# A helical minibinder against a Desulfosarcina cache domain

The binder covered a sheet rich in aromatic residues, a neighboring helix and surrounding loops on its target, a cache domain-containing protein from Desulfosarcina. All structures and effects on binding were computed, and none was tested experimentally.

Target: MKSKGIDTAIKEISSQNNRFVWNDGVSYVFLMNMDCRMLAHPIHPEMTKSNGLLETKDVNGKPMFVDFINAAKKGKGWVKYDWTVPGKDVSKPKHTFIYRVPDTNYFVGAGFYVMAPGEFY

Starting binder, 94 residues: SKEGKEVVKKRAALRKAIKKLSAIQIEKLAEGFKDYFANGTSDKLEKFLEEAAEVHKAQKKLLKKIMEEDSPEVIEEILKLVEEFEEELEEEEQ

The two are predicted to dock like this:
Amino acid sequence: MKSKGIDTAIKEISSQNNRFVWNDGVSYVFLMNMDCRMLAHPIHPEMTKSNGLLETKDVNGKPMFVDFINAAKKGKGWVKYDWTVPGKDVSKPKHTFIYRVPDTNYFVGAGFYVMAPGEFY
Amino acid sequence: SKEGKEVVKKRAALRKAIKKLSAIQIEKLAEGFKDYFANGTSDKLEKFLEEAAEVHKAQKKLLKKIMEEDSPEVIEEILKLVEEFEEELEEEEQ
Repeated sequence: MKSKGIDTAIKEISSQNNRFVWNDGVSYVFLMNMDCRMLAHPIHPEMTKSNGLLETKDVNGKPMFVDFINAAKKGKGWVKYDWTVPGKDVSKPKHTFIYRVPDTNYFVGAGFYVMAPGEFY
Repeated sequence: SKEGKEVVKKRAALRKAIKKLSAIQIEKLAEGFKDYFANGTSDKLEKFLEEAAEVHKAQKKLLKKIMEEDSPEVIEEILKLVEEFEEELEEEEQ
């Protein structure tokens, strides 16, 4: 029994295979619902057990998950915040695109870090 | 000097263009999930994942060149190539 529905998407996005993770693990897709719950995150899978994402803030105090929900309510949008670079112990500016999948209460996010001169990630 | 200020300005424009490449590719990738969820197919999604990897490799090379290049004329040529690539990526959405 196999489908391209939500359960299949959760399994695929949760996998650290190269399909939804690229750039040596720095770039990835994540999946959330409109109740602000993480459904799949290939880098931080423990976030799927969190009940406090709406209260989470970056190092500058920005509530990025509130901003994700607001972007998803509009259908799509970009959110700017600081986030830990996968595999490194540093937080850097990240731009994440939020896209609500039509006719569902799910949205995907994917982003990139703003690279300064001399940074290669 | 005017030449030094011109280099700084053109480098900033090039960094902005490099960022725009990421934005175009990320939007294409994310919107590819429409077909994945609706139709059970992932052909467009797989194509956009491959494009994301290519865009990222190009960006690493360009950012390295920005560190090494002090000629405003060479930076401008690189900027034009980046803008041509942006047009190619956007045309594939059609």

Each variant was made from, and compared with, the best design so far, called the reference.

## Helix 2 and the target loops

E46D shortened a glutamate salt-bridged to target R19, and L63V a leucine resting on target M115 and F120. The variant seemed, in the model, to bind about as strongly as the reference, which was retained. D46 kept the bridge and V63 reached only F120, suggesting some tolerance for shorter side chains here.

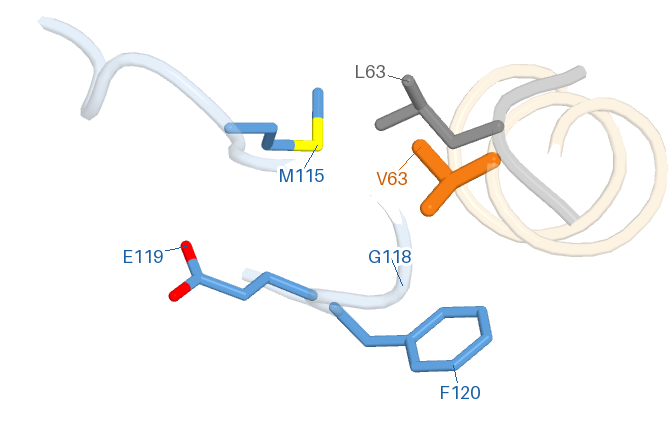
L63V beside target M115 and F120, with the old side chain gray, the new one orange and target residues blue. Dashes in these pictures mark polar contacts in a single prediction; the text counts only contacts that most of the models share.

## Helix 1 across the sheet and its edges

A30N put a polar group where alanine met target F97, while E31A removed a glutamate that paired with target K76 and touched Y99. This variant's predicted binding was far weaker than the reference's. No reliable pose emerged, so crowding at position 30 and loss of the charge pair were only possible explanations.

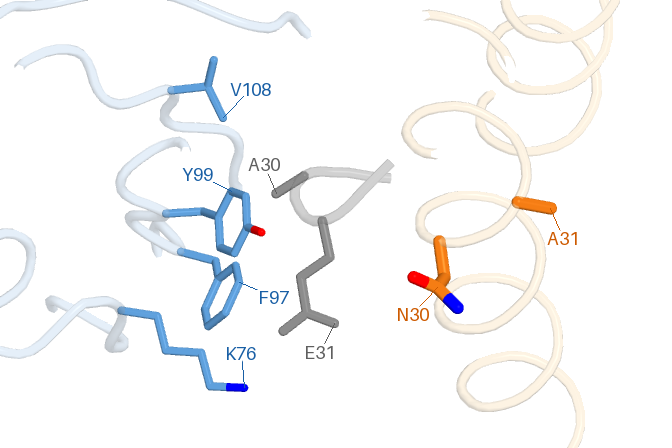
A30N and E31A laid onto the reference pose, near target K76, F97 and Y99.

L29D and A52S changed the residues through which both helices flanked target W22, and E31D shortened the partner of target K76. Against the target, the variant showed a large computed loss in affinity. Its placement was uncertain, but burying aspartate against tryptophan was probably costly.

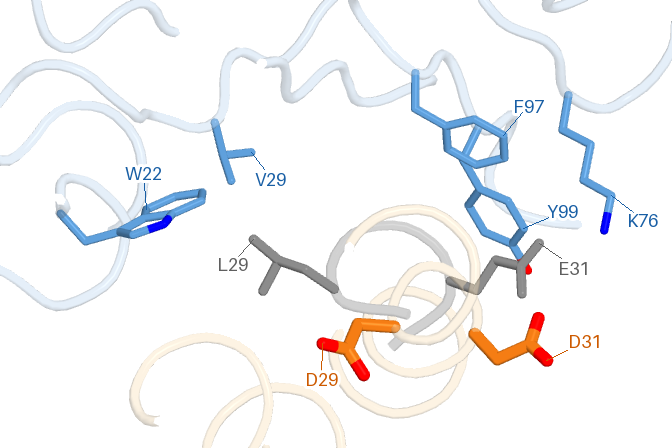
E31D and L29D with target W22, K76 and Y99.

K19T and S22V altered residues lying on target F112, with the lysine also touching H95. Y36G removed a ring that contacted target K4, A9 and E12 and hydrogen-bonded to E12. Versus the reference, the prediction was far weaker binding. The complex could not be modeled confidently; glycine may have both emptied a contact and loosened the helix.

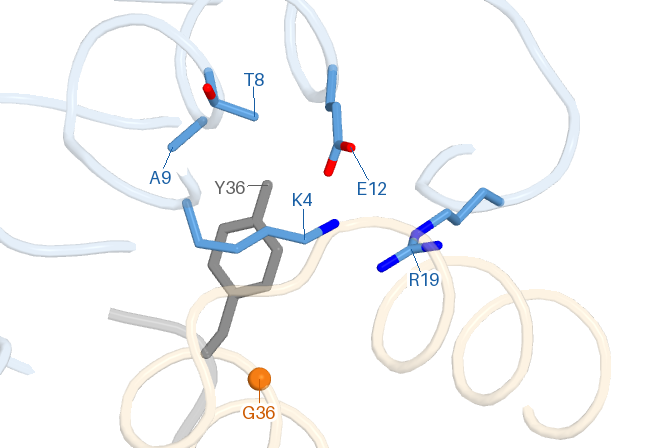
Y36G laid onto the reference pose, near target K4, A9 and E12.

E31Q neutralized the partner of target K76, and Y36L removed the hydroxyl bonded to target E12. It seemed from the prediction that this variant bound far less strongly. Q31 only grazed target Y99 and P102, L36 lay on target T8 and A9, and binder H56 lost its hydrogen bond to target N23. Packing alone apparently could not replace these polar interactions.

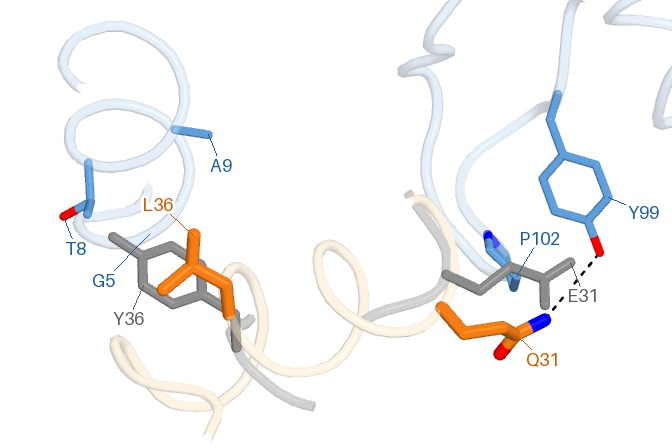
Y36L and E31Q near target T8, A9 and Y99, with the old binder laid onto the new pose.

R15E reversed a charge beside target P117, E31L made the partner of target K76 hydrophobic, and A52S added a hydroxyl against target W22. Binding was computed to be far weaker than the reference's. Without a dependable pose the cause stayed open, although leucine could not have kept the salt bridge.

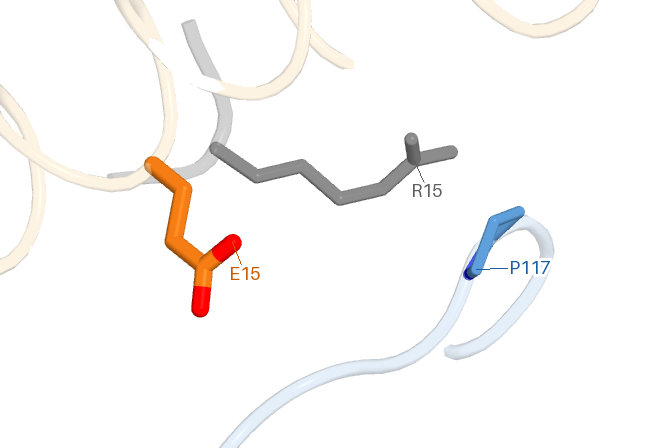
R15E laid onto the reference pose, beside target P117.

R15V and K34Y replaced residues touching target P117 and P102, respectively, and L63V shortened the leucine on target M115 and F120. The modeled result was a large loss in affinity. V15 still met P117, Y34 added target Y99, and V63 kept only F120. Binder E31 lost target K76 and Y99, perhaps displaced by the tyrosine.

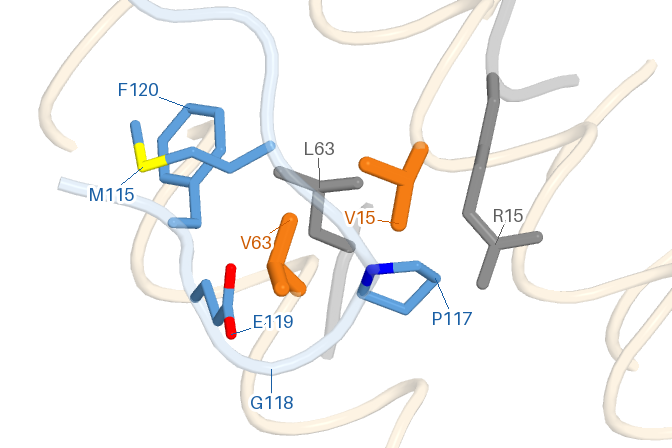
L63V and R15V with target M115, P117 and F120.

## The target's C-terminal segment

K19Y replaced the lysine on target H95 and F112, while E27D shortened a glutamate that touched target F97 and hydrogen-bonded to W78. Compared with the reference, predicted binding was far weaker. Y19 lay on target F112 and V114 and bonded to the M115 backbone, but D27 no longer reached W78. Binder I26 also lost target W22, and E31 its salt bridge, plausibly outweighing the new bond.

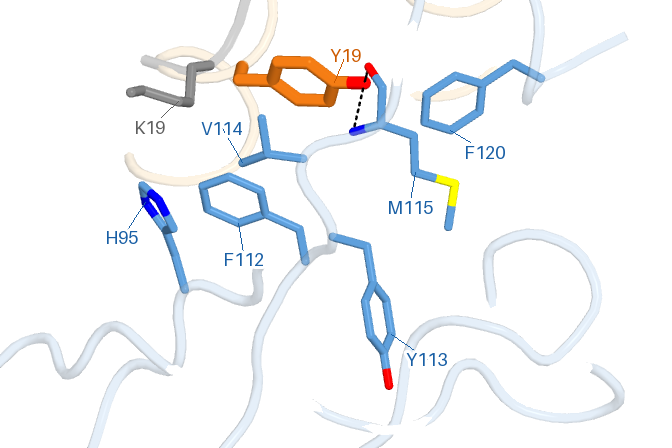
K19Y with target H95, F112, V114 and M115.

R15Y changed the arginine on target P117, and K19N the lysine on target H95 and F112. This variant appeared in the model to bind more strongly, and became the reference. Y15 covered target A116 and P117, while N19 touched target F112, V114 and M115 and hydrogen-bonded to the M115 backbone. Aromatic rings fit well against proline and amides pair well with exposed backbone, so either edit could have helped.

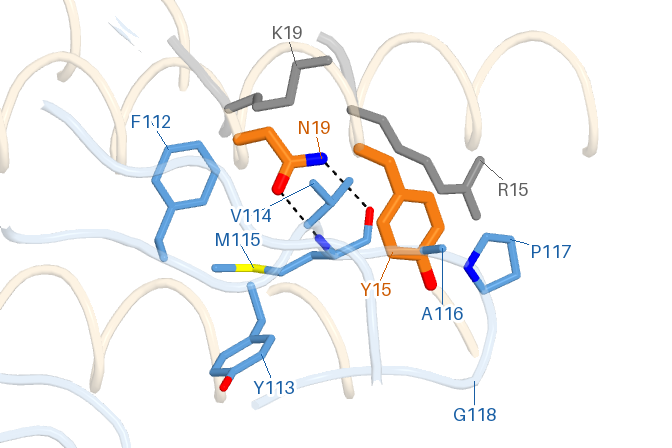
K19N and R15Y with target F112, M115, A116 and P117.

N19I removed the amide bonded to target M115, G40W enlarged a loop residue that grazed target K4, and Q59R replaced a glutamine on target M115 and F120. Binding here was predicted to be far weaker than the new reference's. W40 reached target K2, G5 and A9, and R59 bonded to the backbone of target Y121, but I19 kept only target F112. Isoleucine's inability to form the side-chain hydrogen bond may have contributed.

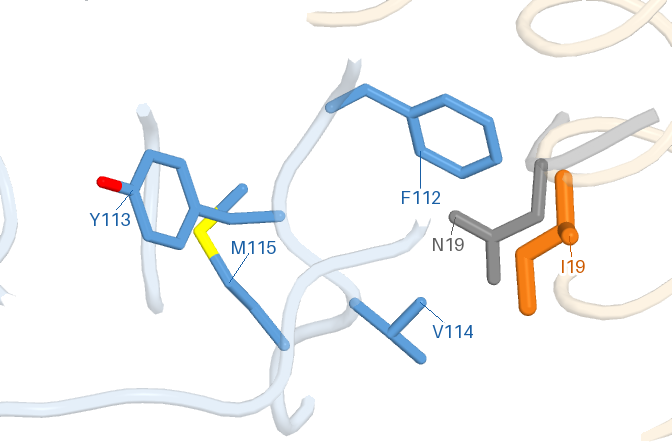
N19I with target F112, V114 and M115.

## Helix 2 around target W22 and N23

E46K reversed the charge paired with target R19, A53K lengthened a residue barely reaching target W22, and H56S shrank one that bonded to target N23 and touched F120. The variant showed a computed gain in affinity and became the reference. K46 had no stable contact, K53 lay against W22, and both S56 and binder K60 hydrogen-bonded to N23. Lysine's hydrocarbon stem on the ring and a better fit around N23 may have outweighed the lost bridge.

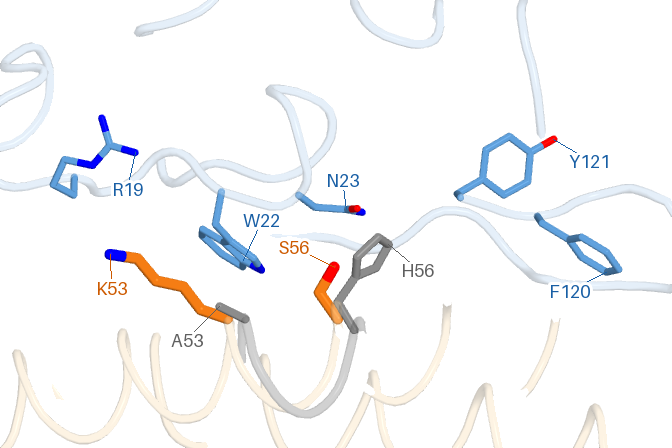
H56S and A53K with target W22, N23 and F120.

R11Y replaced an arginine on target P117, L49S a leucine on target R19, F20 and W22, and S56T the serine bonded to target N23. Against the reference, predicted binding was weaker. Y11 scarcely met P117, S49 lost W22, and T56 bonded to W22 instead of N23. Serine probably covered the aromatic patch less well than leucine.

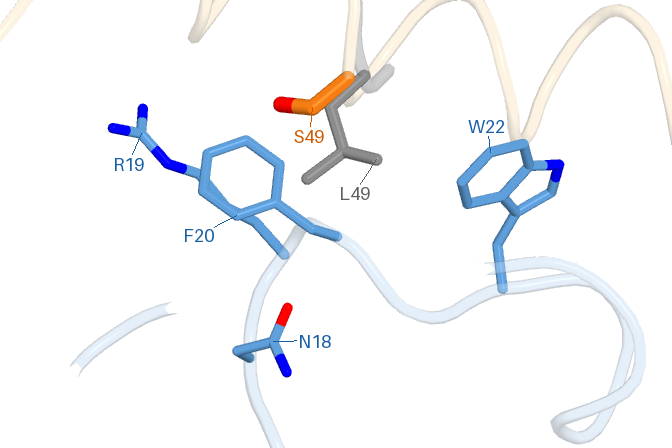
L49S with target R19, F20 and W22.

## The sheet and the adjoining target helix

A23I enlarged an alanine on target W78 and F112, and E27L replaced the glutamate on target W78 and F97. The model suggested that this variant bound far less strongly. Both positions kept their partners, so local contacts did not explain the result. Binder S56 and K60 lost their bonds to target N23, hinting that added bulk shifted the binder.

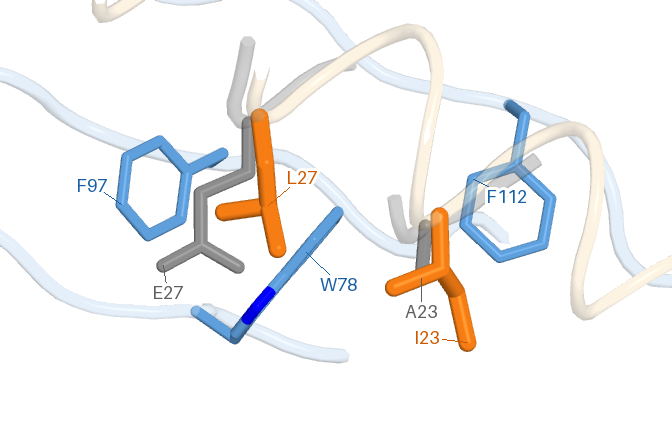
E27L and A23I with target W78, F97 and F112.

F37A removed a ring nestled among target I6, A9, V101 and Y106, L45N made the contact with target F20 polar, and K53E reversed the charge on target W22. This variant's computed binding was far weaker. A37 made only a backbone bond with I6, N45 stayed on F20, and E53 bonded to the backbone of target N23. Lost hydrophobic burial was a likely cause.

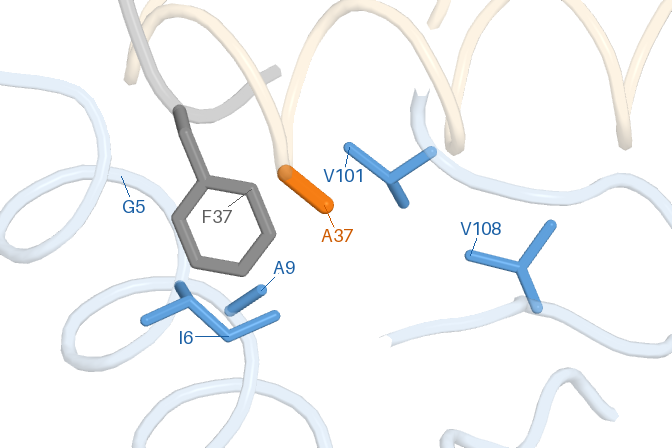
F37A near target I6, A9 and V101, with the old binder laid onto the new pose.

S22Q lengthened the serine on target F112, and F37I replaced the ring among target I6, A9, V101 and Y106. The prediction was a loss in affinity. Q22 stayed on F112, while I37 traded Y106 for target L31 and made backbone bonds with target S3 and G5. Binder S56 switched its bond from target N23 to W22, so the binder may have sat less favorably.

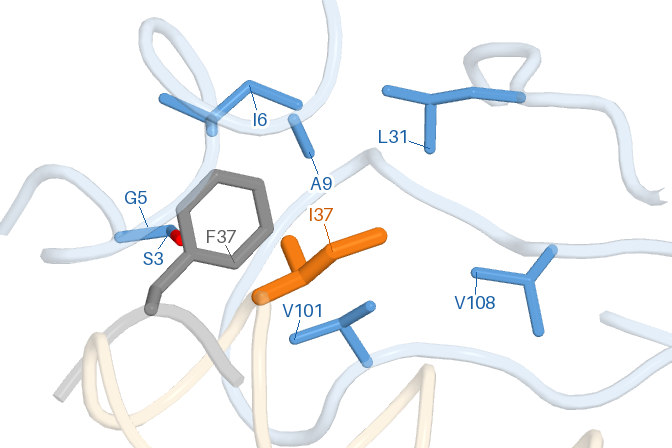
F37I with target I6, A9, L31 and V101.

S22Q, again at target F112, was paired with K34E, which reversed a charge on target P102. Versus the reference, modeled binding was weaker. Both contacts persisted and E34 bonded to target Y99, but binder S56 again switched to target W22. The shared S22Q edit was a plausible cause, though it was never tried alone.

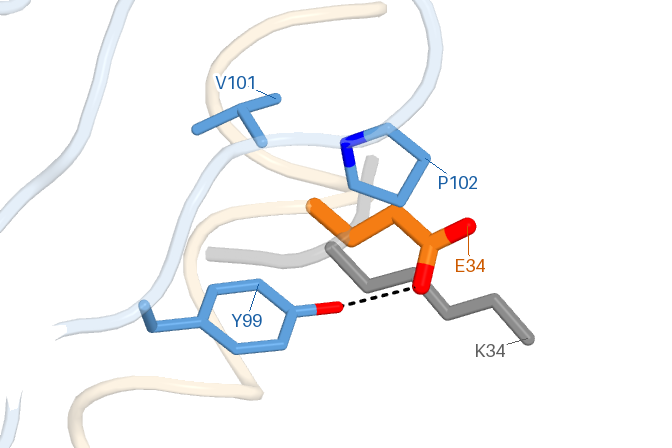
K34E with target Y99, V101 and P102.

I26V trimmed an isoleucine set among target W22, W78, A110 and G111, and K60Y replaced a lysine bonded to target N23 and salt-bridged to D24. The variant seemed, by prediction, to bind far less strongly. V26 lost W22, Y60 found no lasting contact, and binder S56 lost its N23 bond. Looser central packing and lost polar contacts probably both mattered.

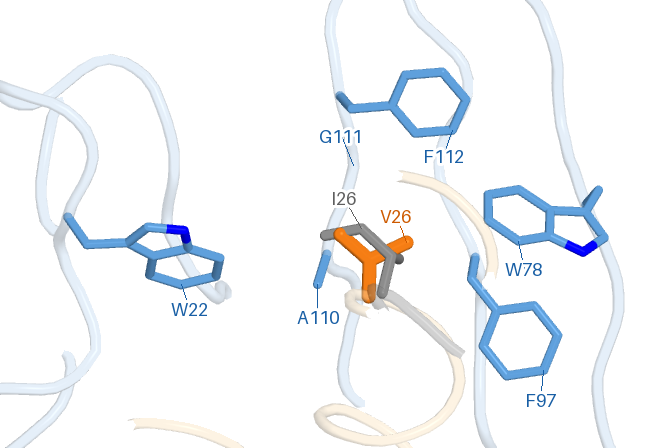
I26V with target W22, W78, A110 and G111.

## The whole interface

The best design carried R15Y, K19N, E46K, A53K and H56S. Its interface was modeled confidently, and it was predicted to bind far better than the start.

Final binder: SKEGKEVVKKRAALYKAINKLSAIQIEKLAEGFKDYFANGTSDKLKKFLEEAKEVSKAQKKLLKKIMEEDSPEVIEEILKLVEEFEEELEEEEQ

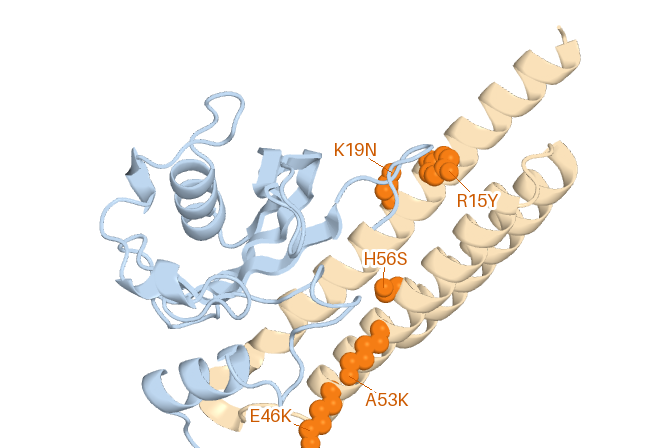
The final complex, with the target pale blue, the binder pale orange and side chains that differ from the start as orange spheres.

Because edits always came in groups, preferences at single positions remained inferences. The predictions favored a hydrophobic core of binder I26, L29, F33, F37, L45 and L49, with small residues at 22, 23 and 30 against the sheet. Around it, they favored binder E27 reaching target W78, E31 paired with target K76, and Y36 bonded to target E12.

At the target's loops, they favored an aromatic ring at binder position 15, a backbone-bonding amide at 19, lysine at 53 over target W22, and serine at 56 with lysine at 60 bonded to target N23. They disfavored shrinking the core or making it polar, adding bulk against the sheet, and breaking the links to target K76 or N23. The salt bridge from binder position 46 appeared dispensable.